# Designing a nanobody against a Rhodobacterales glycosyl transferase

The target is a glycosyl transferase from Rhodobacterales, possibly a single domain of it.

Target sequence: MPKIAYILLCHEDPDAIIEQAQYLTQSGDYIAIHFDKRSSDSAYRKIRSALVGMPNAALCQKRVKCAWGGWSLVQATLNTLRTGLAAFPSAVFHA

Starting nanobody, numbered sequentially: QVQLQESGGGLVQPGGSLRLSCAASGTISSDHNLGWYRQAPGKERELVASIKGEVYTDYAESVEGRFTISRDNVKNTLYLQMNSLKPEDTAMYYCRDYTRDSWGQGTQVTVSS

Here is the predicted structure of the unmutated complex.
């Protein structure tokens, strides 16, 4: 079966993000996550700590301040895709 | 079960450098997630650095910019280059293979004040 790699752009609720990462990866699929640079550093660190132990999850370190109507969402998506390609070289990605 | 053996620890002065090695008894491939942990006396074991795939690395804030994790899949070895060492880096350092859920025995790093 092909493995699906999800790209998730997020800005709130670290507990929900962690639960979604657990849910989407338990079948063997992959996830790469971007957490908005304007969001809480404590929330970012919570997500980071949870994901380090998840083999199919990766957190984008090159965070972008996402603004509606700008190129920042494209940049966030590309940064996150680069993260997933680095962490999961055998995965097939859908953006 | 893969066995992991750390080496390269020792006594070093503040500002000095050490390179830790972790030799695996079995093959390490790009699908193996690996990491370094440390435990200071009286403290919980904490993540220092991790590597996923070939090049996805992450670091604890306390060591970012000073420590570098790397792997050599030909030699089946994980490395931790530790620069600008501080007394608070004094700890037992362990390597971990997340994929096989294996730990090494540890190597002591002591940074003298």
């Amino acid at each position: 079966m092909p493995k699906i790699a999800y790209i998730l752009l997020c800005h709130e609720d670290p507990d929900a993000i962690i639960e979604q990462a657990q849910y989407l990866t338990q079948s063997g699929d992959y996830i790469a996550i971007h957490f908005d640079k304007r969001s809480s550093d404590s929330a970012y660190r919570k997500i980071r700590s949870a994901l380090v132990g998840m083999p199919n999850a990766a957190l984008c370190q090159k965070r972008v301040k996402c603004a509606w109507g700008g190129w920042s969402l494209v940049q966030a998506t590309l940064n996150t895709l680069r993260t997933g390609l680095a962490a999961f070289p055998s995965a097939v990605f859908h953006a | 079960q893969v066995q992991l053996q750390e080496s390269g620890g020792g006594l070093v002065q503040p500002g000095g450098s050490l390179r830790l090695s972790c030799a695996a008894s079995g093959t390490i491939s790009s699908d193996h997630n690996l990491g370094w942990y440390r435990q200071a006396p009286g403290k919980e074991r904490e993540l220092v650095a991790s590597i996923k795939g070939e090049v996805y690395t992450d670091y604890a804030e306390s060591v970012e910019g000073r420590f570098t994790i790397s792997r050599d899949n030909v030699k089946n070895t994980l490395y931790l280059q530790m620069n600008s060492l501080k007394p608070e880096d004094t700890a037992m350092y362990y390597c971990r293979d997340y994929t096989r859920d294996s730990w090494g025995q540890g190597t002591q790093v002591t940074v003298s004040s």

All structures and binding changes here are a computer model's predictions, not measurements.

## Trial 1: K52M + G53M

This pair of CDR2 substitutions is expected to hurt binding. In the starting design, the binder's Lys52 hydrogen-bonds to the backbone of target Leu51, Met54 and Ala57, while its Gly53 lies close to target Ala86, Ala87 and Pro89. The variant has no reliable docking geometry. Methionine cannot replace lysine's hydrogen bonds and may crowd the glycine's site, so either change could be responsible.

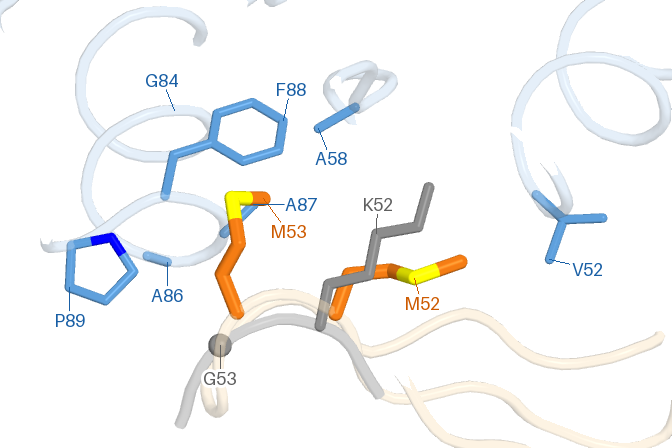
K52M + G53M laid onto the earlier design's pose near target Val52, Ala86, Ala87 and Pro89, with old side chains gray, new ones orange and target residues blue. Each close-up shows one of several predicted models, with close polar atoms joined by dashes; a bond that most other predictions lack is treated as absent in the text.

## Trial 2: D58W

D58W, also in CDR2, is expected to hurt. The binder's Asp58 forms a salt bridge with Arg48 on a target helix, and with tryptophan there the model cannot place the nanobody with confidence. Losing the negative charge is a likely cause, though the added bulk may contribute.

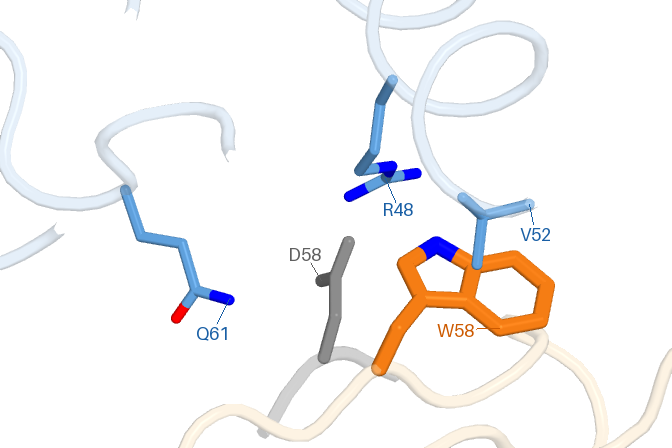
D58W beside target Arg48, Val52 and Gln61.

## Trial 3: N33R + D58M

Together these are expected to hurt, so the starting design remains the current lead. The binder's Asn33, in CDR1, rests against target Pro55 and hydrogen-bonds to its backbone. The variant's pose is too uncertain to show what arginine does there, and since methionine removes the salt bridge at 58, N33R cannot be judged separately.

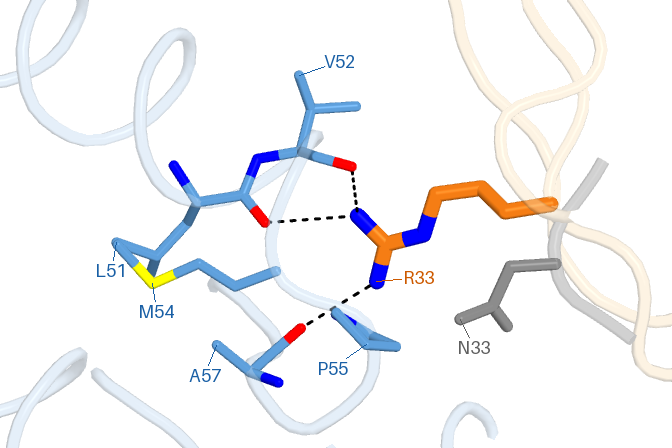
N33R near target Leu51, Val52, Met54, Pro55 and Ala57.

## Trial 4: D31Y

D31Y is expected to make little difference and is not kept. Asp31 in CDR1 only grazes target Ser90, whereas tyrosine lies against both Pro89 and Ser90. Extra contact with this target loop seems to be worth little.

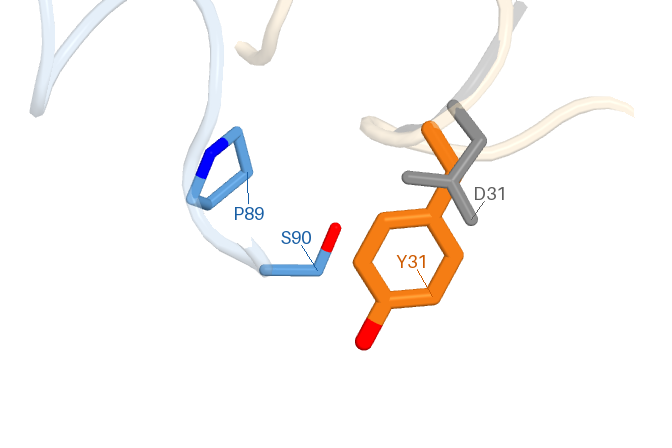
D31Y beside target Pro89 and Ser90.

## Trial 5: N33R + Y98W

This combination is expected to help, and it becomes the current lead. The binder's Arg33 keeps asparagine's contacts with target Pro55, and its longer side chain also reaches Phe88 and hydrogen-bonds to Asn56. In CDR3, Tyr98 touched only target Gly53, while the broader tryptophan covers Pro55 too. Binder Val55 loses contact with target Ala86.

Both new side chains gather around the target's Pro55 loop, and either could supply the gain. Arginine is evidently tolerated at 33, which points toward D58M as the trouble in trial 3.

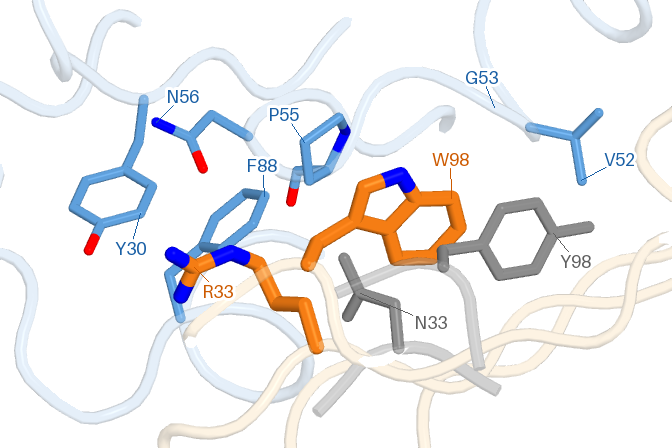
N33R + Y98W around target Gly53, Pro55, Asn56 and Phe88.

## Trial 6: S30E + D58Y

These two are expected to hurt badly, and no dependable pose emerges. The binder's Ser30, in CDR1, hardly meets target Pro89, while its Asp58 now lies against target Val52 as well as pairing with Arg48. The lost salt bridge is the stronger suspect, though glutamate's part is not isolated.

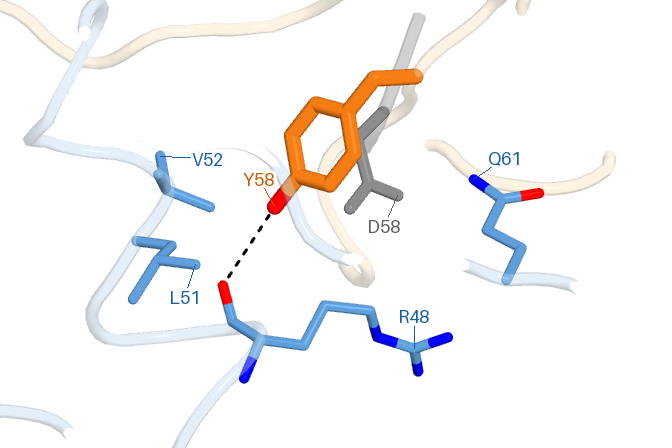
D58Y near target Arg48, Leu51, Val52 and Gln61.

## Trial 7: S50L + G53V

Enlarging these two CDR2 residues is expected to hurt. In the current lead, Ser50 hydrogen-bonds to the backbone of target Val52, and the binder's Gly53 makes a backbone-to-backbone hydrogen bond with target Ala87. The variant does not dock convincingly. Both sites lie close to the target's main chain, so a branched side chain at either may hold the surfaces apart.

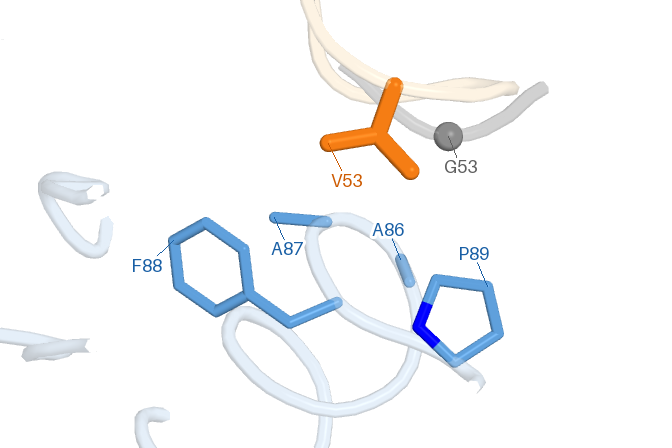
G53V beside target Ala86, Ala87, Phe88 and Pro89.

## Trial 8: S50Y + D58F

Aromatic rings at 50 and 58 are expected to hurt a great deal. The binder's Ser50 and Asp58 both contact target Val52, and replacing them leaves the pose unresolved. Crowding around that valine, loss of the Arg48 salt bridge, or both could explain it.

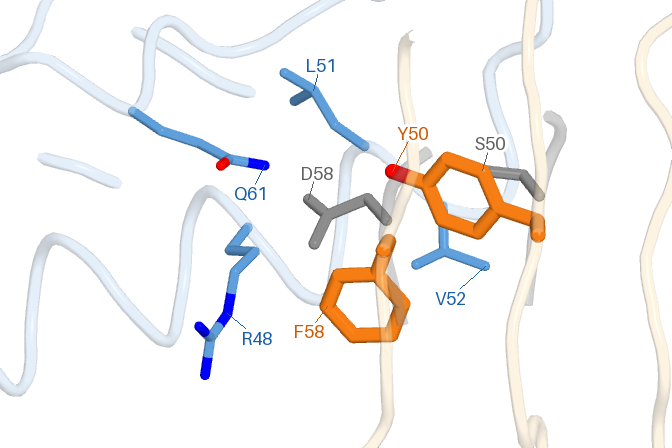
S50Y + D58F around target Arg48, Leu51, Val52 and Gln61.

## Trial 9: S30R

With S30R, binding is expected to stay much the same, and the current lead stands. Arginine settles against target Pro89, which serine only brushed. As in trial 4, more contact between CDR1 and this loop brings no clear benefit.

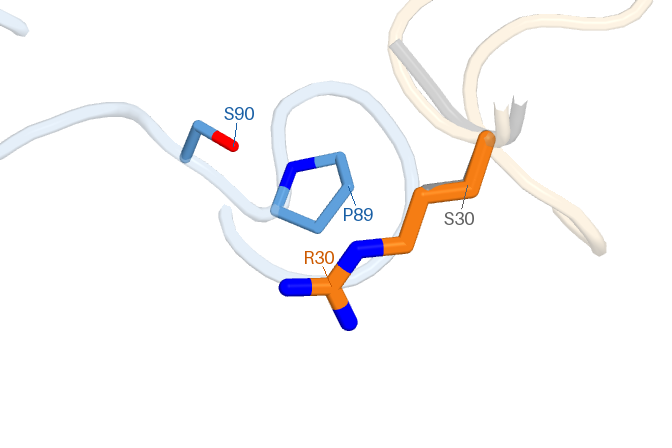
S30R beside target Pro89 and Ser90.

## Trial 10: R33H + W98F

Shrinking both side chains is expected to hurt. The binder's His33 still touches target Phe88 but loses Pro55 and both of arginine's hydrogen bonds. Its Phe98 keeps target Pro55 but gives up Gly53. Binder Val55 regains target Ala86, apparently too little to compensate. The Pro55 loop seems to reward reach and coverage, though the two substitutions' shares are unknown.

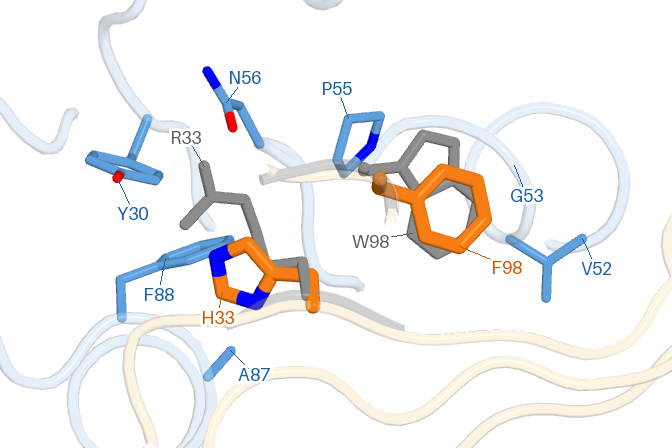
R33H + W98F around target Gly53, Pro55, Asn56 and Phe88.

## Trial 11: S50A

S50A is expected to help and is carried into the current lead. Alanine gives up serine's hydrogen bond to the backbone of target Val52 and makes only marginal contact, but the binder's Lys52 now bonds to that backbone instead. Removing the hydroxyl may let the charged amine engage the end of the target helix more fully, where free carbonyls suit a positive group. A small residue at 50 also fits the results with leucine and tyrosine.

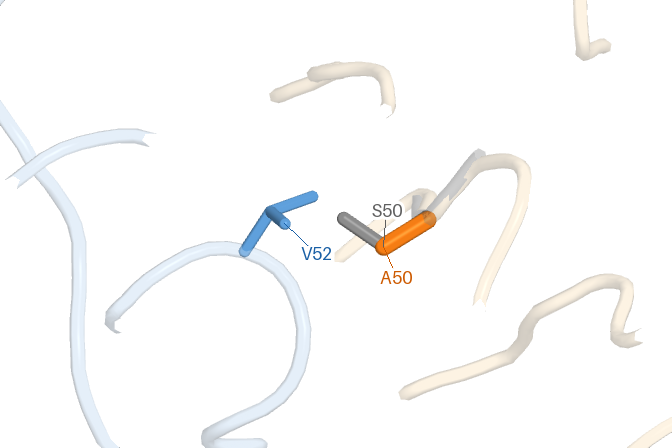
S50A beside target Val52.

## Trial 12: S30Y + D58T

A large loss of binding is expected here: the pair should hurt considerably, and it yields no trustworthy pose. The binder's Ser30 has little contact to lose, whereas threonine at 58 cannot form a salt bridge with target Arg48. Threonine is small, which suggests that charge matters at 58 apart from bulk, although Tyr30 in the binder could share the blame.

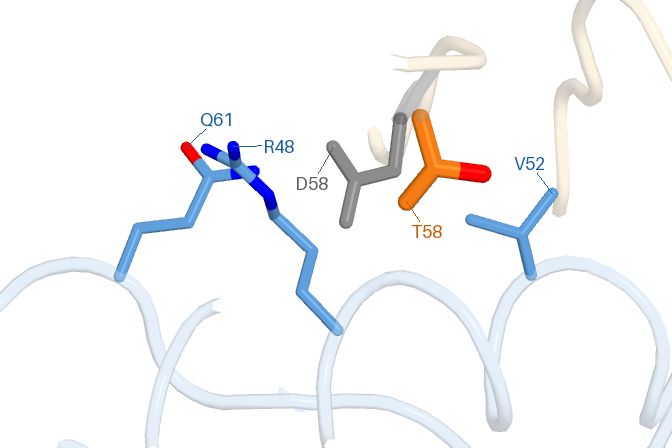
D58T near target Arg48, Val52 and Gln61.

## Trial 13: K52G + D58T

This pair is expected to hurt as well, though it retains a readable pose. Glycine at binder position 52 loses lysine's hydrogen bonds to target Leu51, Val52, Met54 and Ala57, and only skims Ala86 and Ala87. Binder Thr58 still touches target Arg48, without the salt bridge or the Val52 contact.

The binder's Arg33 takes over three of lysine's backbone partners, Val52, Met54 and Ala57, suggesting that this site attracts a positive donor. In doing so it abandons Asn56 and Phe88, and binder Tyr56 also stops packing against target Leu59.

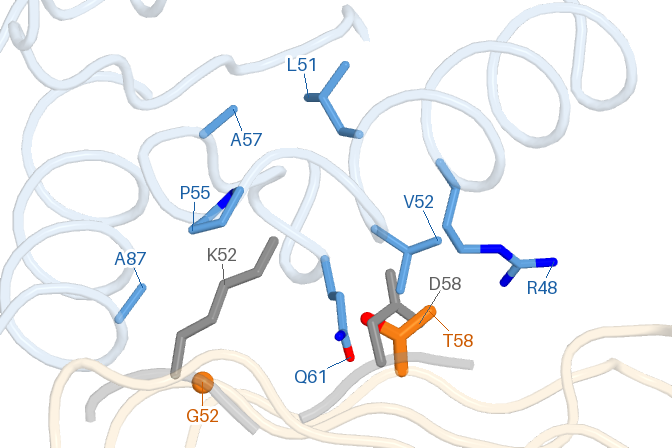
K52G + D58T among target Arg48, Leu51, Val52, Pro55, Ala57 and Ala87.

## Trial 14: S30R + E54L

These substitutions are expected to help, and both join the current lead. The binder's Arg30 again lies against target Pro89. Leu54 in CDR2, like the glutamate before it, scarcely reaches target Ala86, but nearby binder Tyr56 gains contact with that alanine.

S30R alone was neutral on an earlier lead, which hints at a role for E54L, perhaps by removing a charge beside a nonpolar patch. E54L is not tested alone, however, and the contacts do not fully explain the gain.

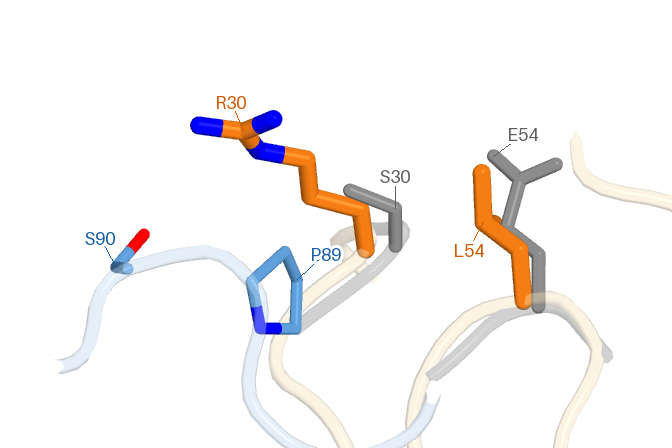
S30R + E54L, with target Pro89 and Ser90.

## Trial 15: R30L + G53V

R30L + G53V is expected to hurt severely, leaving no credible docked arrangement. Binder position 30 accepted either serine or arginine beside target Pro89, so suspicion falls on valine at 53, as in trial 7. It may disrupt the close approach that lets glycine hydrogen-bond to the backbone of target Ala87, though neither trial isolates it.

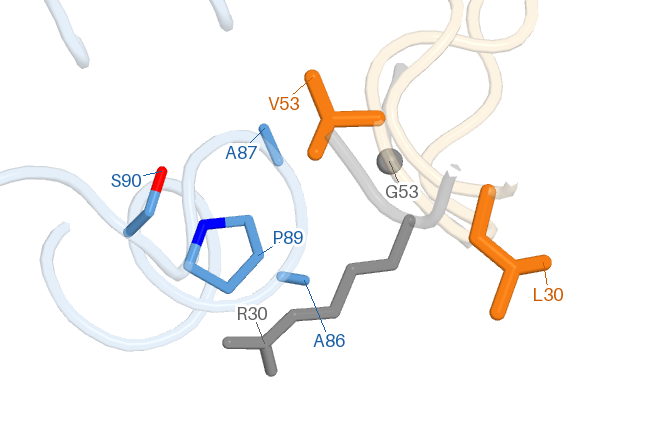
R30L + G53V near target Ala86, Ala87, Pro89 and Ser90.

## Trial 16: Y59K

Y59K is expected to neither help nor hurt appreciably, and it is not adopted. Tyrosine and lysine at this CDR2 position both make only glancing contact with target Arg48 and Val52, so the side chain probably contributes little.

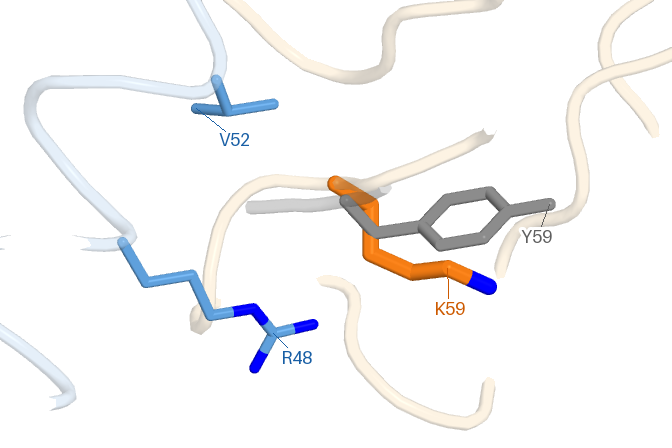
Y59K near target Arg48 and Val52.

## The final design and what the target favors

The best design comes from trial 14. It carries S30R + N33R + S50A + E54L + Y98W, has a confidently modelled interface, and is predicted to bind far better than the start.

Final sequence: QVQLQESGGGLVQPGGSLRLSCAASGTISRDHRLGWYRQAPGKERELVAAIKGLVYTDYAESVEGRFTISRDNVKNTLYLQMNSLKPEDTAMYYCRDWTRDSWGQGTQVTVSS

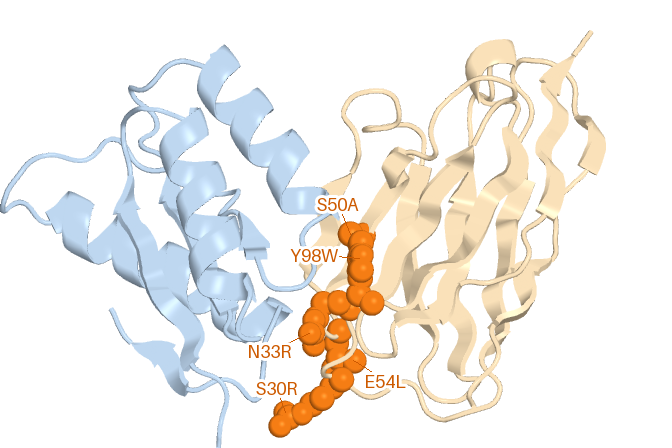
The final complex, with the target pale blue, the binder pale orange and the side chains that differ from the start as orange spheres.

The predictions favor a positive hydrogen-bond donor, binder Lys52, against the backbone of target Leu51, Val52, Met54 and Ala57, with a small alanine nearby at 50. Around target Pro55 they favor the long Arg33 together with the broad Trp98. The target's Arg48 calls for an acidic partner, since every variant that replaces binder Asp58 fares worse. Framework Glu61 and Glu64 add salt bridges to target Arg45 and Arg48, respectively.

The binder's Tyr56 spans target Ala58, Leu59, Thr83, Ala86 and Ala87, and its Leu47 covers target Val52 and Gly53, though neither was varied. Binder positions 30, 31 and 59 allow some latitude, and leucine suits 54, at least alongside Arg30. The changes that the predictions disfavor are removing the charge at binder 52 or 58, shrinking 33 and 98 together, and adding bulk at 50 or in place of Gly53.